The target is a VRR-NUC domain-containing protein from the Parcubacteria group.

Target sequence: MEKDYGWSRGEESEEKVCQVLEELKTEGKIKNFGRNLKFYQEDLSGRDVLITTNNDKVIWLQIKSSLNPIEKEKYRRKGIHYLGGVREKTPEEIKKEILGFLATEKQKN

Starting nanobody, with each chain numbered sequentially: QVQLVESGGGLVQPGGSLRLSCAASRSLSDFAAMGWYRQAPGKERESVASHVKGIPPRYADSVKGRFTISRDNAKNTVYLQMNSLKPEDTAVYYCTTLDLSTMFESWGQGTQVTVSS

Here is the predicted structure of the unmutated complex.
């Protein structure tokens, strides 16, 4: 328990979010998403998941099991959507946040 | 799926230049990312240059200032301009893409670059 280095928590949080993304994809709310982009890992520092929208835009998502307001602002400045506190969120809460990110990107030109 | 065909490799003397081409069977606008990797005999594959949509191009430290990734959208072709070639650049070079819609990663069959006197 005290030897939790964040690896299993991070993997569980990513899986939880990816299950929501699968639902959104099946519902036609996003075109697709990708993770574990091994050959581009150095390019994707701080970008856990790529979401492609139905109008061929790219949304980058950072997933964190706990919430950190300082990290949230850091990623906002980089144009990365921060989804924090995932361990404590329901799938419905996660879905609502992702739909909010999609709405924000849709309003950009 | 997409076909990626690399060309432009060959034998060149140290200090020389080559331009690698990667012709894609579809529009380059279909990809979220494009890149070049290389693998020398007995070594692990390493990223050389890449361009991910929305992120500046990235280069391995060993090739910065010597190699440039570029593209020609009209020809659906990605390039790697390699200048000031060194023997340690000897490798098979592979073009890669990440499909924006499917998230499928594609690789070409590679083109050999040999830098030797």
């Amino acid at each position: 328990m005290e030897k939790d280095y964040g690896w299993s928590r991070g993997e569980e949080s990513e899986e939880k979010v990816c299950q929501v993304l699968e639902e959104l994809k099946t519902e036609g709310k996003i075109k697709n998403f990708g993770r574990n982009l091994k050959f581009y890992q150095e390019d994707l520092s701080g970008r856990d998941v790529l979401i492609t929208t139905n109008n061929d835009k790219v949304i980058w998502l950072q997933i964190k099991s706990s919430l950190n307001p300082i990290e949230k602002e850091k990623y906002r400045r980089k144009g990365i959507h921060y989804l924090g506190g995932v361990r404590e969120k329901t799938p419905e809460e996660i879905k609502k946040e992702i739909l909010g990110f999609l709405a924000t990107e849709k309003q950009k030109n | 799926q997409v076909q990626l065909v690399e060309s432009g490799g060959g034998l060149v003397q140290p200090g020389g230049s080559l331009r690698l081409s990667c012709a894609a069977s579809r529009s380059l606008s279909d990809f979220a990312a494009m890149g070049w990797y290389r693998q020398a005999p007995g070594k692990e594959r390493e990223s050389v240059a890449s361009h991910v949509k929305g992120i500046p191009p990235r280069y391995a430290d060993s090739v910065k200032g010597r190699f440039t990734i570029s593209r020609d959208n009209a020809k659906n072709t990605v390039y790697l301009q390699m200048n000031s070639l060194k023997p340690e650049d000897t490798a098979v070079y592979y073009c890669t893409t990440l499909d924006l819609s499917t998230m499928f990663e594609s690789w070409g069959q590679g083109t050999q670059v040999t830098v030797s006197s």

All structures and binding effects here come from computation rather than measurement.

## Trial 1: E105G

Given E105G, binding is predicted to drop. The binder's E105, in CDR3, lies against the target's F39. Glycine removes that side chain and makes the backbone more flexible. Either could matter, but the variant cannot be placed reliably on the target. The starting design stays.

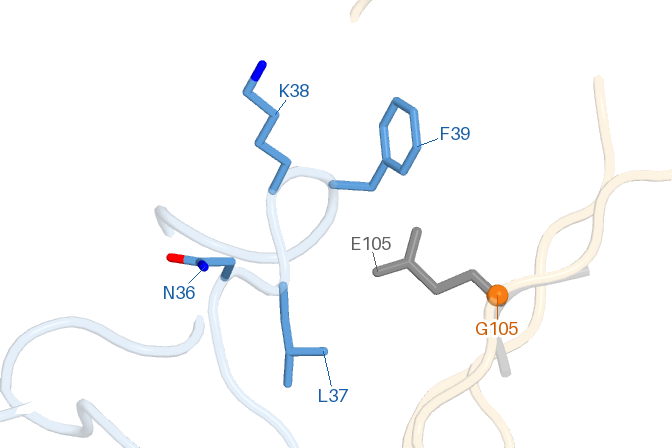
E105G laid onto the earlier design's pose, with the old side chain gray, the new residue orange and target residues N36 to F39 blue. Dashes in these pictures mark polar contacts in a single prediction; the description keeps to bonds found in a majority of the models.

## Trial 2: T97W

Compared with the starting design, T97W has worse predicted binding and is dropped. The binder's T97, in CDR3, only grazes the target's Y40. Tryptophan yields no dependable model of the complex, perhaps because its double ring lacks room.

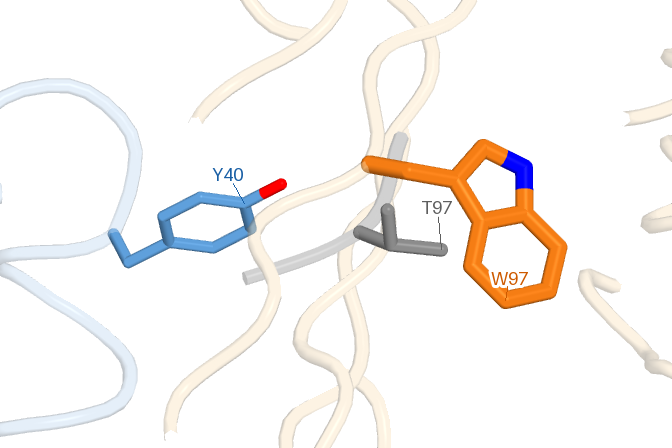
T97W near the target's Y40.

## Trial 3: L100R

Modelled with the target, the L100R variant appears to bind more strongly. In CDR3, the binder's L100 rests on the target's T52 and D56, and its backbone hydrogen-bonds to T52. Arginine keeps all this and adds a salt bridge to D56, which probably outweighs having the target's positive K31 nearby. L100R is carried forward.

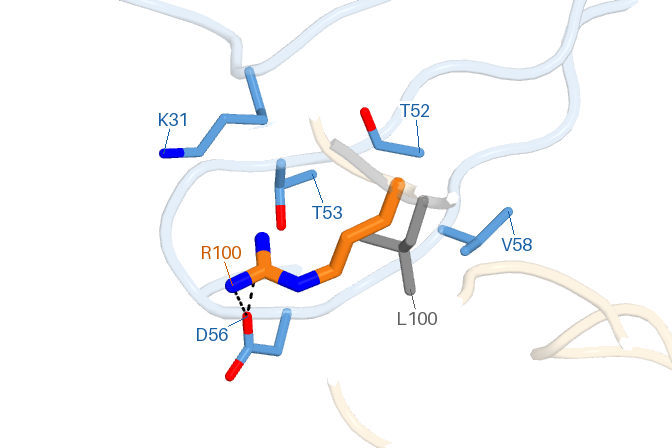
L100R with the target's K31, T52, D56 and V58.

## Trial 4: M103R

With M103R, predicted binding falls sharply. The binder's M103, in CDR3, nestles against the target's strand residues N32, F33, G34 and L50. Arginine gives no reliable pose, and this largely nonpolar patch plausibly resists a charge. Methionine stays.

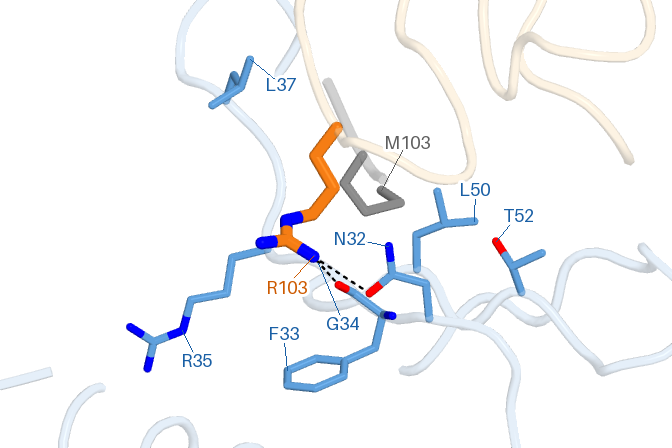
M103R with the target's N32, F33, G34 and L50.

## Trial 5: T97F

Against the best design so far, T97F is predicted to bind far worse. The backbone of the binder's T97 now hydrogen-bonds to the target's Y40. Phenylalanine, like tryptophan, leaves the binding geometry uncertain, suggesting that large rings do not fit. Threonine stays.

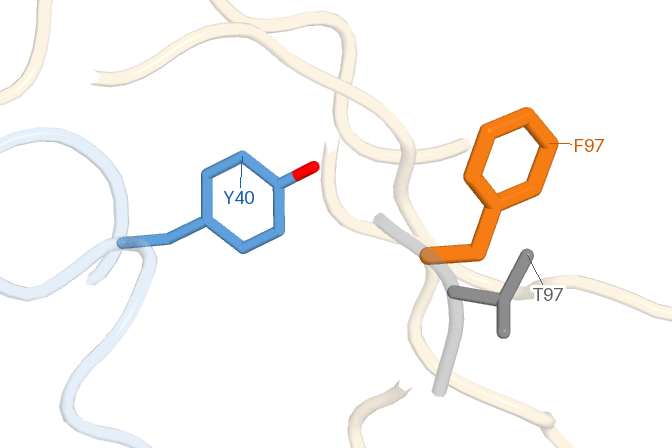
T97F near the target's Y40.

## Trial 6: M103N

In the model, M103N seems a much weaker binder and is discarded. Asparagine is shorter and more polar than methionine, so it may cover the target's F33 and L50 poorly, though there is no trustworthy pose to check.

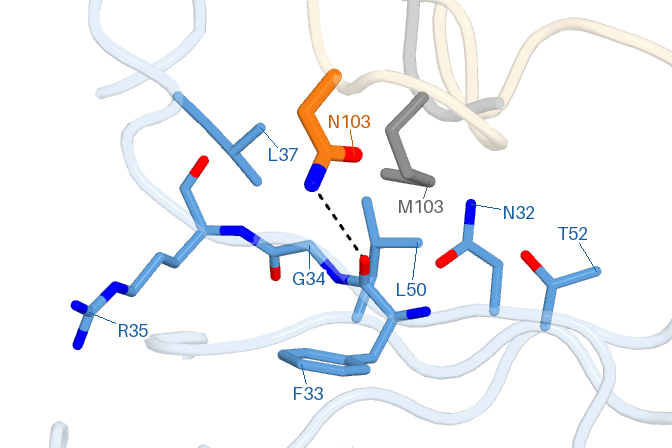
M103N with the target's N32, F33, G34 and L50.

## Trial 7: G35A

Binding is expected to drop steeply with G35A. The binder's G35, in CDR1, hydrogen-bonds through its backbone to the target's Y40. Alanine adds just a methyl group, yet the complex can no longer be modelled with confidence. Space may be very tight here, and glycine stays.

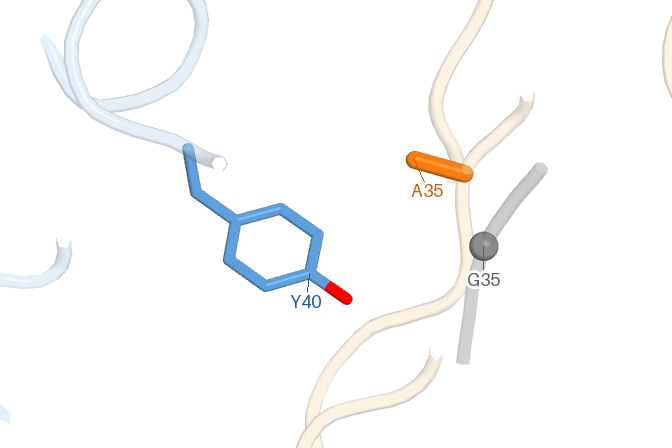
G35A near the target's Y40.

## Trial 8: L98F

The L98F variant has worse predicted binding than the best design so far. The binder's L98, in CDR3, sits against the target's L37 and Y40. Phenylalanine keeps L37 but trades Y40 for L50, and the binder's R100 loses its salt bridge. The larger side chain may be nudging the loop out of place. Leucine stays.

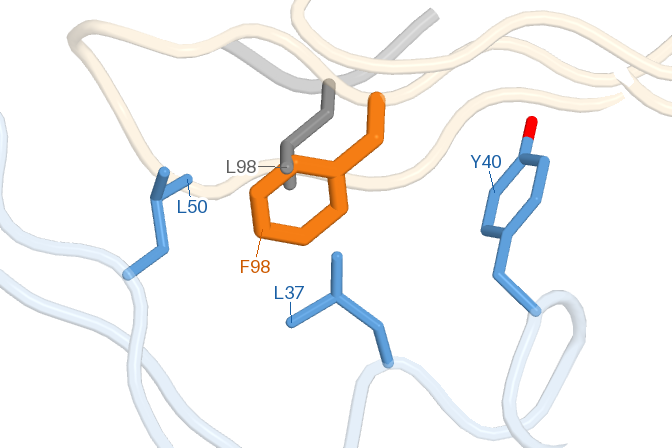
L98F with the target's L37, Y40 and L50.

## Trial 9: I55F

Modelled in the complex, I55F looks like a much stronger binder. The binder's I55, in CDR2, touches the target's W60. Phenylalanine keeps that contact and also reaches G79. A flat ring probably suits both the face of a tryptophan and the backbone that glycine leaves exposed. Elsewhere, the binder's framework S47 gains contact with the target's F39, while T96 loses it. I55F joins L100R in the best design so far.

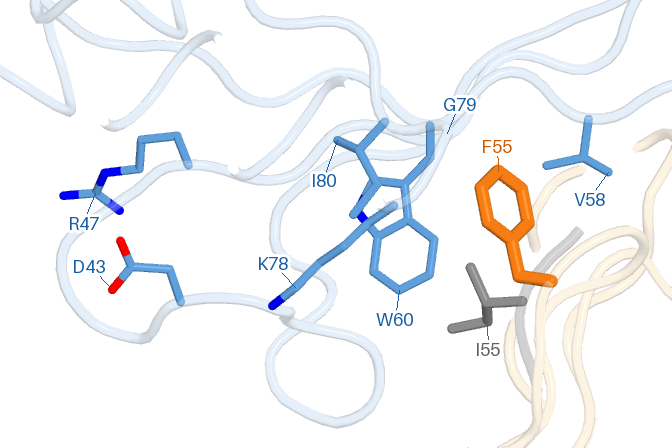
I55F with the target's W60, G79 and their neighbours.

## Trial 10: R58M

Given R58M, predicted binding drops. The binder's R58, in CDR2, forms a salt bridge with the target's E42, hydrogen-bonds to the Q41 backbone and leans on W60. Methionine retains only the W60 contact, so losing the charged tip is the likely cost. Arginine stays.

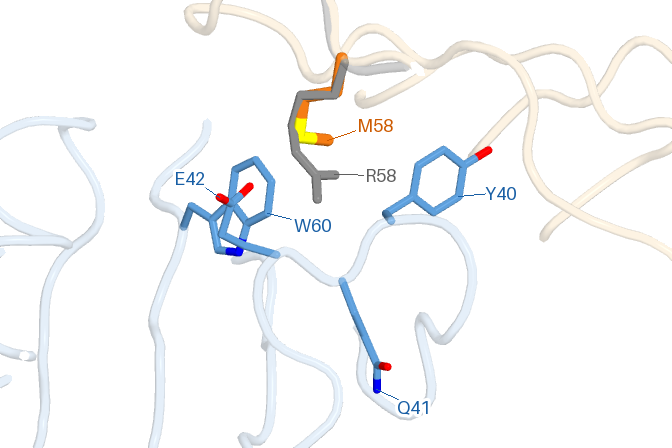
R58M with the target's Q41, E42 and W60.

## Trial 11: L98I

Set against the best design so far, L98I is computed to bind worse and is dropped. Isoleucine touches the same target residues as leucine, L37 and Y40, so its own contacts do not explain the result. Its branch nearer the backbone may shift the fit: the binder's V52 loses the target's Y40, and the binder's K53 loses a hydrogen bond to the target's D56 backbone.

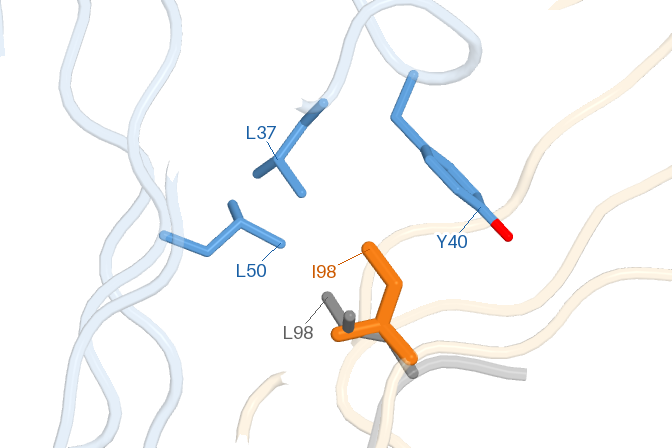
L98I with the target's L37, Y40 and L50.

## Trial 12: M103F

The modelled M103F variant appears to bind more weakly. Phenylalanine meets the same target residues as methionine, now N32, F33, G34, L50 and T52, while the binder's V52 and K53 lose the same contacts as with L98I. A rigid ring may follow this surface less well than a flexible chain. Methionine stays.

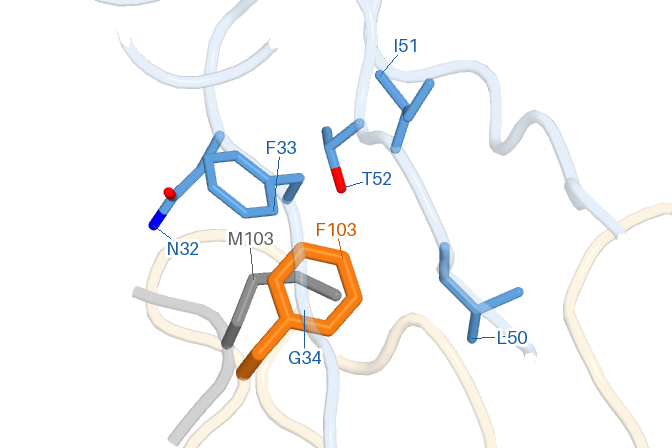
M103F with the target's N32, F33, G34, L50 and T52.

## Trial 13: F55Y

With F55Y, predicted binding stays about level. Tyrosine keeps the contact with the target's W60, exchanges G79 for V58 and I80, and hydrogen-bonds to the V58 and W60 backbones. Those bonds may only repay the cost of taking the hydroxyl out of water. Phenylalanine is retained.

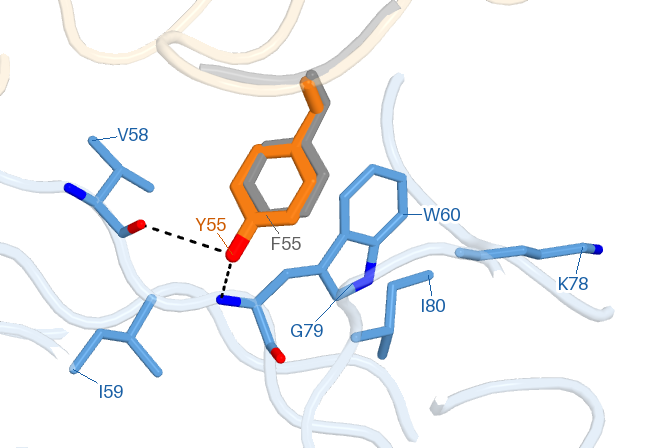
F55Y with the target's V58, W60, G79 and I80.

## Trial 14: M103S

M103S is predicted to bind far worse than the best design so far and is set aside. Its pose is uncertain, but small, polar serine presumably leaves bare much of the target surface that methionine covers.

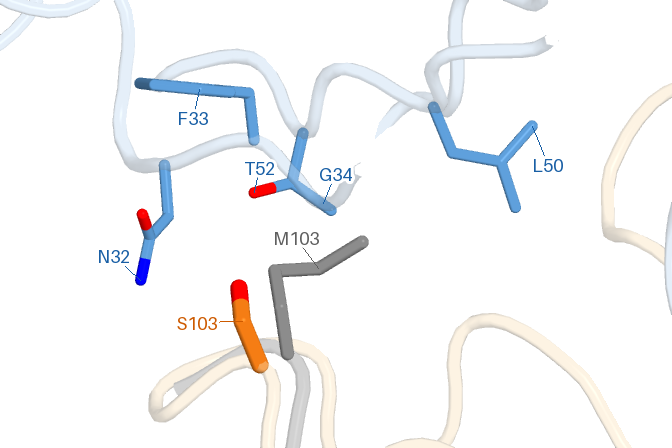
M103S laid onto the earlier design's pose, with the target's N32, F33, G34, L50 and T52.

## Trial 15: M103Y

In the model, M103Y seems a much weaker binder, with no reliable placement on the target. It fares worse than phenylalanine did, suggesting that a hydroxyl adds a polar burden to an already awkward ring. Methionine stays.

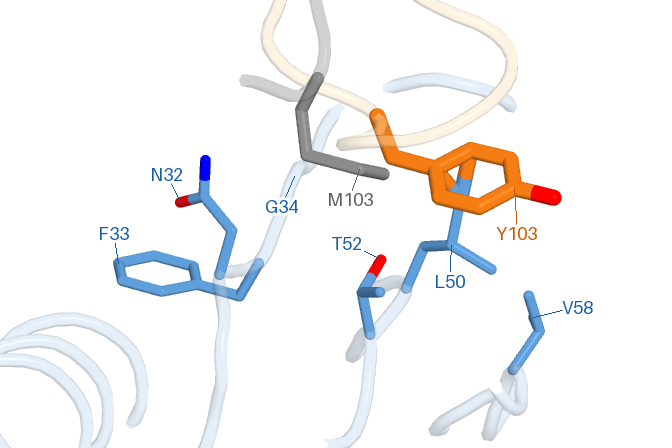
M103Y with the target's N32, F33, G34, L50 and T52.

## Trial 16: F55N

Given F55N, binding is predicted to fall sharply. Asparagine still touches the target's W60 and hydrogen-bonds to the K78 and G79 backbones, but offers much less nonpolar surface. Together with the isoleucine and tyrosine results, this suggests that the aromatic ring matters more than added hydrogen bonds. Phenylalanine stays.

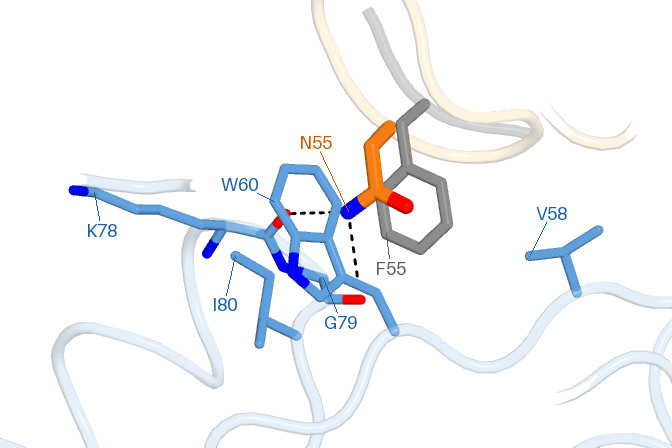
F55N with the target's W60, K78 and G79.

## Trial 17: R100Y

Compared with the best design so far, R100Y has better predicted binding. Tyrosine gives up the salt bridge to the target's D56 but removes the like-charge pairing with K31. It keeps the backbone bond to T52, lies against K31, T52, D56, K57 and V58, and hydrogen-bonds to the T53, D56 and K57 backbones. Both arginine and tyrosine improve on leucine, so a long side chain with a polar tip seems to suit this site. R100Y is kept.

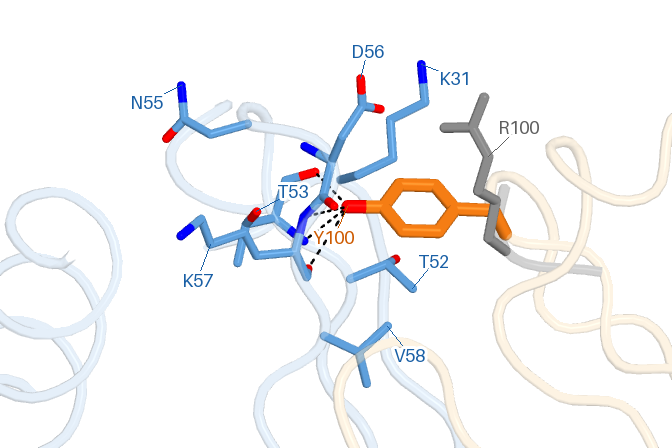
R100Y with the target's K31, T52, T53, D56, K57 and V58.

## What the target wants

The best design overall carries I55F and L100Y relative to the start. Its interface is modelled with confidence, and its predicted binding is far better.

Final sequence: QVQLVESGGGLVQPGGSLRLSCAASRSLSDFAAMGWYRQAPGKERESVASHVKGFPPRYADSVKGRFTISRDNAKNTVYLQMNSLKPEDTAVYYCTTLDYSTMFESWGQGTQVTVSS

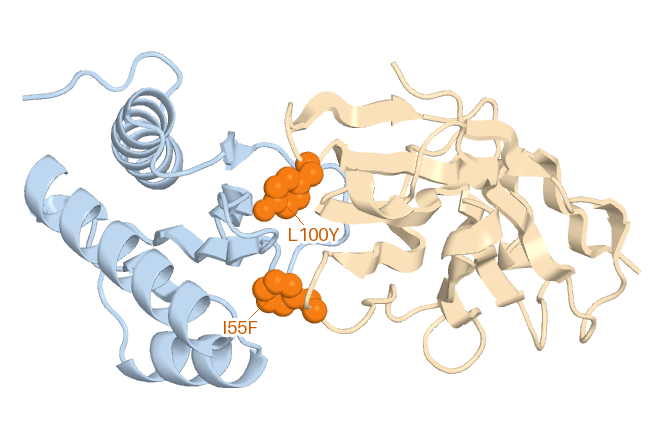
The final complex, with the target pale blue, the binder pale orange and the changed side chains as orange spheres.

In CDR2, the predictions favor an aromatic ring at binder position 55 against the target's W60, with phenylalanine and tyrosine about equal. They also favor arginine at binder position 58, paired with the target's E42.

In CDR3, they favor tyrosine at 100, where it can both pack and hydrogen-bond along the target's T52 to V58 stretch. At 103 they favor flexible, nonpolar methionine over the target's N32 to G34 and L50, and at 98 leucine beside the target's L37. The binder's E105 is best left in place, and in the final model it meets the target's K38. Supporting contacts, untested by mutation, include the binder's A33, Y37 and S50 around the target's F39, and backbone bonds from the binder's S101 and T102 to the target's N32.

The predictions disfavor charged, polar or aromatic replacements at binder position 103, large rings at 97, and even alanine at 35. They also count against phenylalanine or isoleucine at 98, glycine at 105, removing the charge at 58, and trading the ring at 55 for a small polar side chain.